Interviewer: The target is a response regulator from Arenibacter, possibly just one domain of it.

Its sequence is: MIPLVYIIDDDLVSQFATQYRLKQAIGECSLVSFDSAKEGLKGFIDQLTDGKKLPDILFLDLEMPNMDGWEFLKEFRNIHNNNIPTEIYVLSAFANAEDRKKVKNHPMVKGYFNKPLTLVDAKKIVINKQKVKLSSD

The starting nanobody is: QVQLQESGGGLVQSGGSLRLSCAASRNFKSLYRMGWYRQAPGNQRELVASIMRSGLTFYVDSVKGRFTISRDIAENTVYLQMNSLNPEDTAVYYCKGYRWSDGKPISYWGKGTQVTVSS

A model of the two together, with the target as the first chain:
Amino acid sequence: MIPLVYIIDDDLVSQFATQYRLKQAIGECSLVSFDSAKEGLKGFIDQLTDGKKLPDILFLDLEMPNMDGWEFLKEFRNIHNNNIPTEIYVLSAFANAEDRKKVKNHPMVKGYFNKPLTLVDAKKIVINKQKVKLSSD
Amino acid sequence: QVQLQESGGGLVQSGGSLRLSCAASRNFKSLYRMGWYRQAPGNQRELVASIMRSGLTFYVDSVKGRFTISRDIAENTVYLQMNSLNPEDTAVYYCKGYRWSDGKPISYWGKGTQVTVSS
């Protein structure tokens, strides 16, 4: 199965950099990008509501105008209690101790990386997904 | 069980306005999302606007700036204010509510209300 990945980031350059790294690390993957937290949330909720395929991985920028990544996570948590399998990774241009602490303790966040996404970090995500698949009974 | 009843449809001239209402019989607060859909003859039913329990709203591009979804929690009612109507907005409008049951989405449809926009 080809992984489905959402990228939610208002910066077009950052979107392309993330897409490029994911293609290098994963190879074949389906990438869907959203220029805002609100559009990303709409896309996800519409798929969820219609019983359509949900992303396996979601990359979330914290610093976005109007609706930021923290507001996205709050709305996502309001719908997540139905065991949605999507893994959320946060990307940040600035990582301070308070944001890192909040992300580490956030029940909806699987991991946190500094922007730009590096190939090393992208491979960590791929290795974790591959470990889960390869460790089947 | 949630029952939904639409009202406020009718005939209006192009450029006019209508306000649709969707009243829920009970359990309005259990709905995580309410939406308005429309279906023109020969077409599939399409989403027009939705509102989350948090109050966050969404619209399709064709209605942005013309339609406004809102709700009155005390009256268990969702509204769709439709301004600057054109003949392409002619359709049966349906209210839809969404809730969770055992981790699965469950939805409820209203019976629909006709909106006809004459040129």

Where do they meet?

Designer: On a helical surface that includes target K38, L41, K42, I45, D46, L48, T49 and E75. Numbering is sequential along each chain, not an antibody scheme. All structures and outcomes here are computed predictions, not assay results. Each design modifies the best so far, called the parent.

Interviewer: In the binder's CDR2, L56 rests against target K38 and E75. Suppose L56->V were present. Would predicted binding be poorer?

Designer: Yes, poorer, with no reliable placement on the target. Valine may be too short to reach those side chains.

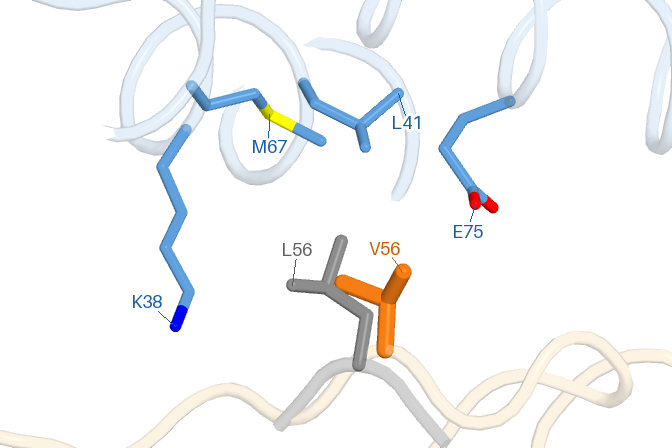
L56->V, with the old side chain gray, the new one orange, and target K38, L41, M67 and E75 blue. Here and below, any dashes link polar atoms that lie close in one sampled model; the text goes by what most predictions agree on, which may be fewer bonds.

Interviewer: Take L56->F with W100->F in CDR3, where the tryptophan touches target L48. Should this design bind worse than the parent?

Designer: Yes, it is predicted worse. Its pose is uncertain, and either change could be responsible.

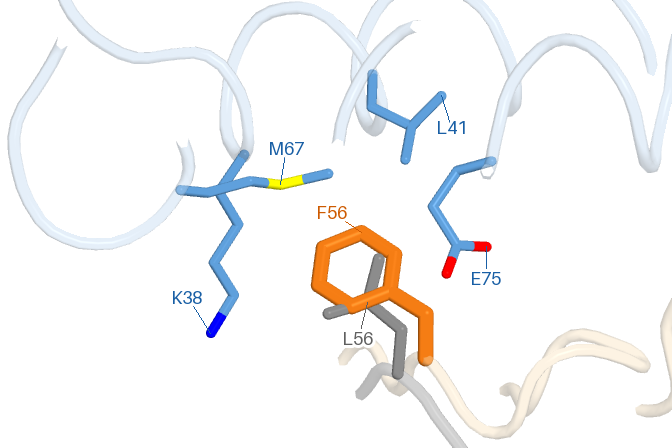
L56->F near target K38, L41, M67 and E75.

Interviewer: Binder T57 hydrogen-bonds through its backbone to target K38, and binder P105 grazes target L48. Are T57->E and P105->W tolerated together?

Designer: No, predicted affinity falls. No dependable pose emerges to explain why.

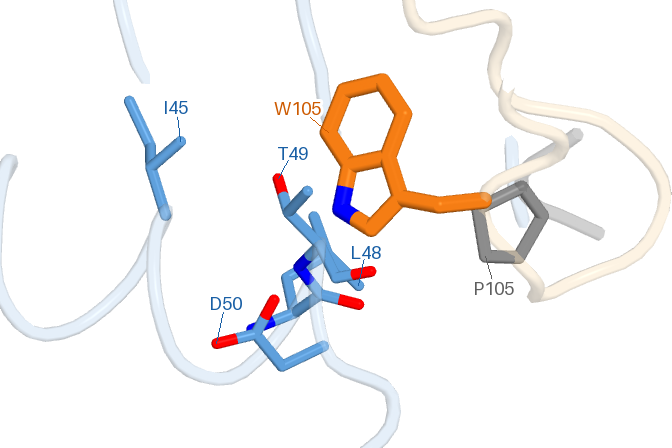
P105->W laid onto the parent's pose, with target I45, L48, T49 and D50.

Interviewer: Y98 in CDR3 lies against target T49. Would Y98->F make a poorer binder?

Designer: No, a better one by prediction, and it becomes the parent. F98 touches target L48 as well as T49. Binder K96 gains a salt bridge to target D50, while binder W100 gains contact with target I84 and a hydrogen bond to the target's I79 backbone. Removing the hydroxyl probably lets the ring settle beside the nonpolar leucine.

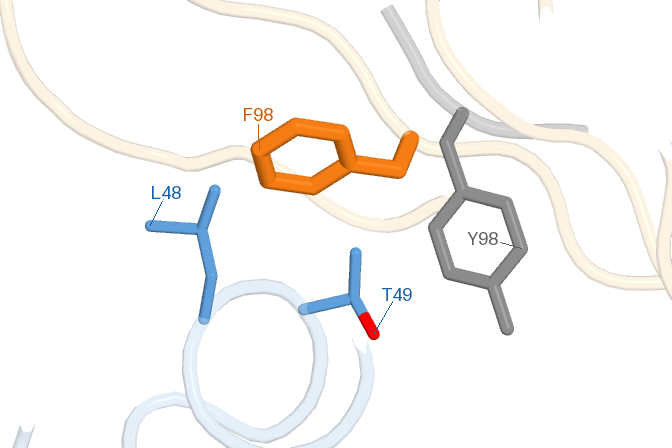
Y98->F beside target L48 and T49.

Interviewer: In CDR2, S54 hydrogen-bonds to target E75, and F58 covers target K38, L41 and K42. For deciding what to keep, should S54->T with F58->D bind worse?

Designer: Yes, far worse in the prediction, with no trustworthy pose. Aspartate might seem suited to lysines, but their hydrocarbon stems may prefer a ring. The threonine could also contribute.

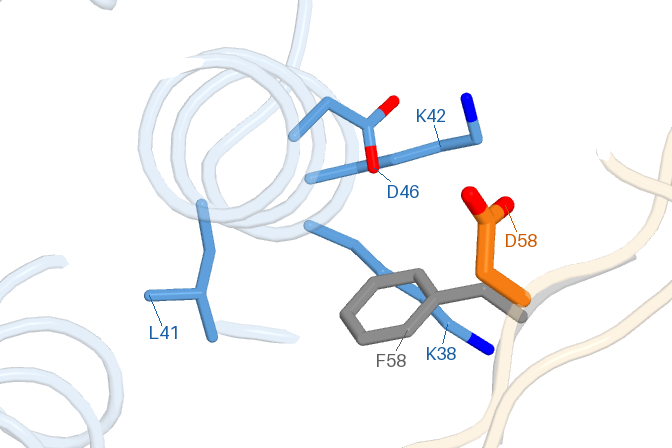
F58->D laid onto the parent's pose, with target K38, L41, K42 and D46.

Interviewer: Binder L56 now touches target E75, and binder F98 touches target L48 and T49. Is L56->I with F98->L tolerated?

Designer: No, computed affinity drops sharply and the placement is unclear. Both positions stay hydrophobic, so shape probably matters at one or both.

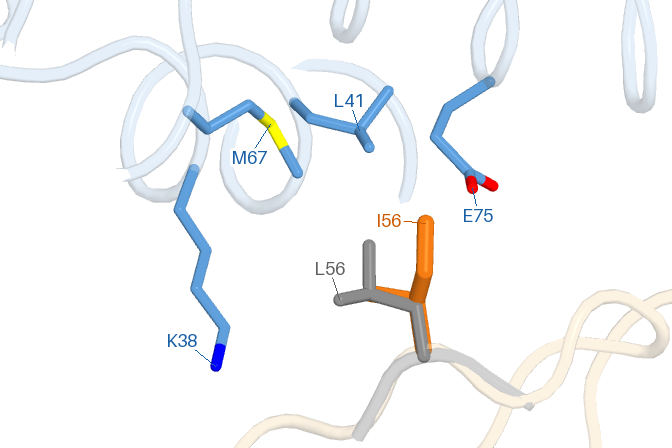
L56->I laid onto the parent's pose, with target K38, L41, M67 and E75.

Interviewer: Suppose F98->L came with W100->T. The tryptophan contacts target L48, N81 and I84 and bonds to the I79 backbone. Would binding be poorer?

Designer: Yes, it is predicted much poorer, without a settled pose. Losing two rings plausibly uncovers target L48, though their separate costs are unknown.

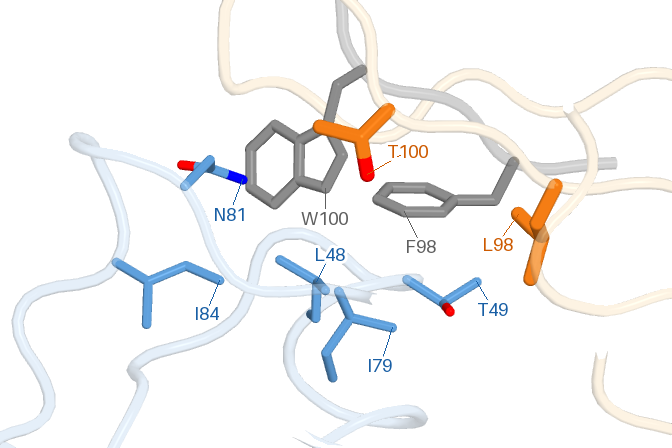
W100->T and F98->L near target L48, T49, I79, N81 and I84.

Interviewer: Binder G103 makes a backbone hydrogen bond to target N83. Should G103->R, with W100->K replacing that same tryptophan, bind worse than the parent?

Designer: Yes, far worse is expected, and no pose is convincing. Lysine lacks the tryptophan's broad face, and arginine may crowd the loop; either could account for it.

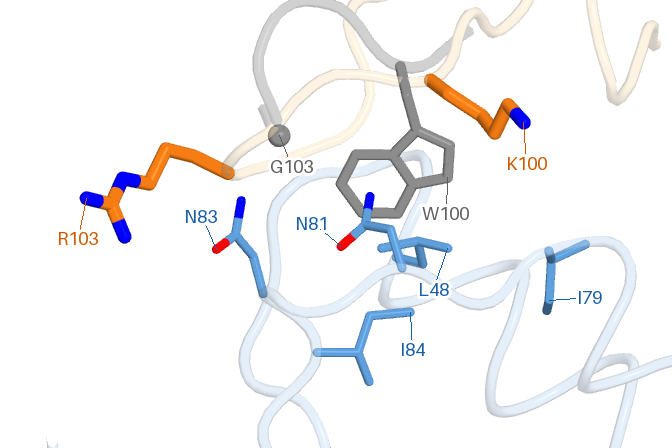
W100->K and G103->R laid onto the parent's pose, with target L48, I79, N81, N83 and I84.

Interviewer: M52 in CDR2 sits against target I45. Is M52->L tolerated alongside G103->S, at the glycine bonded to target N83?

Designer: Yes, and predicted affinity even improves, so both carry forward. L52 still touches target I45, and S103 keeps the backbone bond. Leucine and serine are less flexible than what they replace, which might help, but the contacts don't explain the gain.

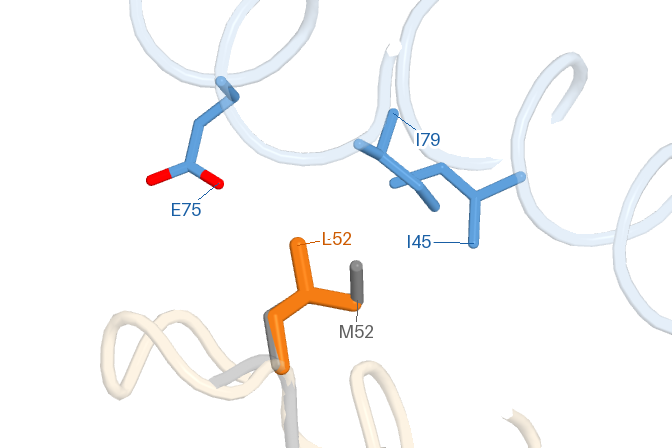
M52->L near target I45, E75 and I79.

Interviewer: S101 in CDR3 has no consistent contact with the target. Would S101->T make a poorer binder?

Designer: Yes, a far poorer one as modelled. T101 makes no lasting contact either, but binder R33 loses its packing against target T49, and hydrogen bonds vanish from binder Y37 to target D50 and from binder S103 to target N83. The branched side chain may reshape the loop.

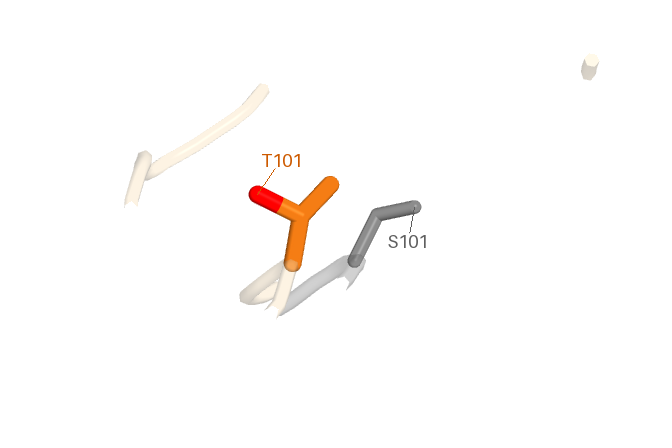
S101->T, with no target residue close enough to draw.

Interviewer: Binder P105 has no regular target contact in this parent. Should P105->V bind worse?

Designer: Yes, it is predicted worse. V105 reaches target L48, binder Y32 engages target L48 and T49, and binder R53 bonds to the target's N78 backbone. However, binder R33 and F58 lose packing against target T49 and L41 respectively, and binder Y37 loses its bond to target D50. That trade gives no clear explanation; perhaps proline's rigidity supports the loop.

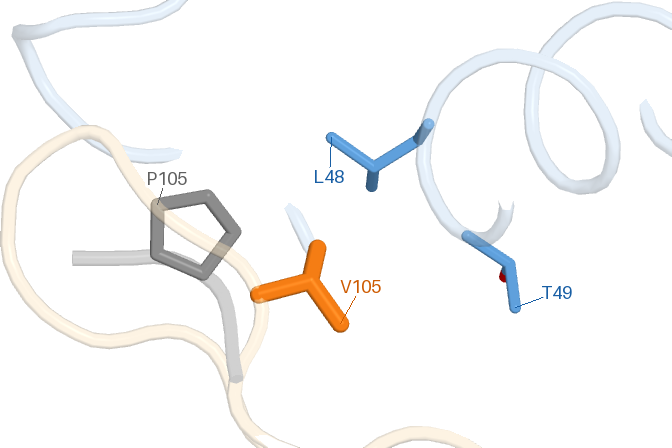
P105->V beside target L48 and T49.

Interviewer: Binder L52 touches target I45, and binder F58 spans target K38, L41 and K42. Are L52->F and F58->Y tolerated together?

Designer: No, much of the predicted affinity is lost, and the pose is unresolved. Extra bulk at 52 or the hydroxyl at 58 could be responsible.

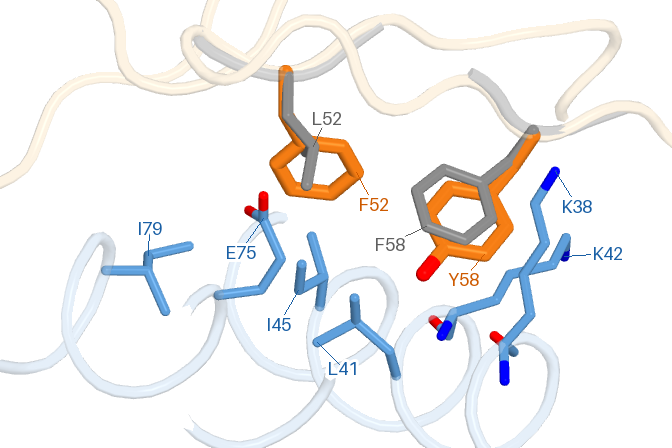
F58->Y and L52->F laid onto the parent's pose, with target K38, L41, K42, I45, E75 and I79.

Interviewer: Suppose L52->F came instead with S107->T, where the serine hydrogen-bonds to the target's T49 backbone. Would binding be poorer?

Designer: Yes, far poorer by prediction, again without a reliable pose. The shared phenylalanine suggests crowding near target I45, although neither design isolates it.

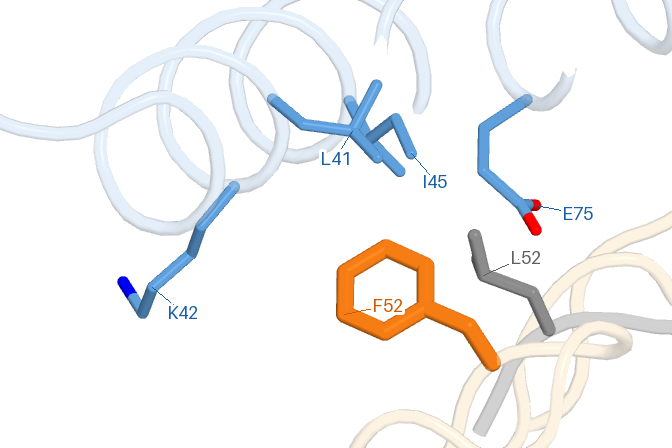
L52->F near target L41, K42, I45 and E75.

Interviewer: S54->R replaces the serine bonded to target E75, and F58->S replaces the ring over target K38, L41 and K42. Should that pair bind worse?

Designer: Yes, it is computed to be far worse, with no credible placement. Any attraction between arginine and glutamate apparently cannot offset the added bulk or the missing ring.

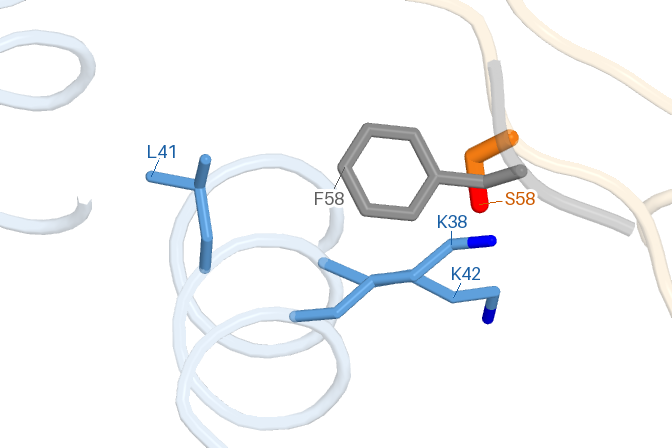
F58->S near target K38, L41 and K42.

Interviewer: Y32 in CDR1 only brushes target N78, and D102 in CDR3 has no stable contact. Are Y32->F and D102->S tolerated together?

Designer: Yes, and predicted affinity improves, making this the parent. F32 nestles against target L48, T49 and I79, and the S102 backbone bonds to target N83. Binder R53 gains a bond to the target's N78 backbone, and binder P105 meets target L48. Binder R33 loses packing against target T49, while binder Y37 and K96 lose hydrogen bonds to target D50 and the T49 backbone respectively. A ring without its hydroxyl may suit this largely nonpolar patch, but removing the aspartate could matter too.

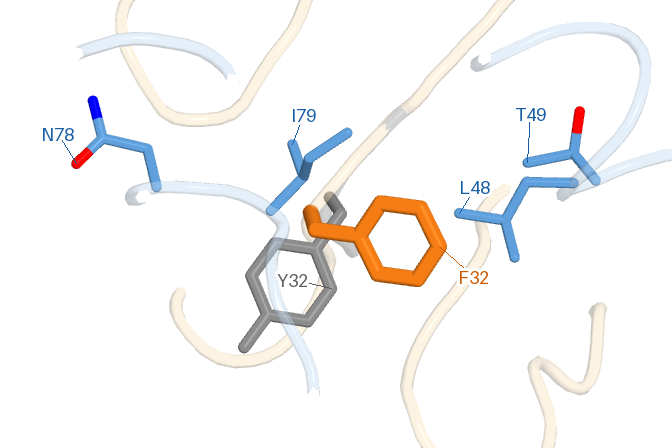
Y32->F near target L48, T49, N78 and I79.

Interviewer: Which design is best overall?

Designer: The one carrying Y32->F, M52->L, Y98->F, D102->S and G103->S. It is predicted to bind far better than the start, with a confidently modelled interface.

Its sequence is: QVQLQESGGGLVQSGGSLRLSCAASRNFKSLFRMGWYRQAPGNQRELVASILRSGLTFYVDSVKGRFTISRDIAENTVYLQMNSLNPEDTAVYYCKGFRWSSSKPISYWGKGTQVTVSS

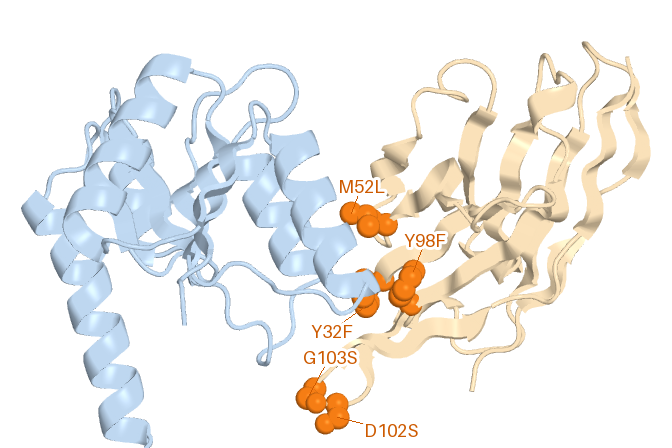
The final complex, with the target pale blue, the binder pale orange, and side chains that differ from the start as orange spheres.

Interviewer: What does this target want from a binder?

Designer: The predictions favor aromatic rings around target L48, T49 and I79: phenylalanine at binder 98 and probably 32, and tryptophan at 100, which also supplies a hydrogen bond. In CDR2 they favor L52 against target I45, S54 and L56 at target E75, and F58 across target K38 and K42. Binder R33, never varied, pairs with target D46. In CDR3, serines at 102 and 103 are accommodated near target N83.

They disfavor valine at binder 56 or 105 and threonine at 101, even though that position makes no direct, lasting contact. Less certainly, because the changes come in pairs, they argue against a ring at 52, larger residues at 54, and removing the rings at 58, 98 or 100.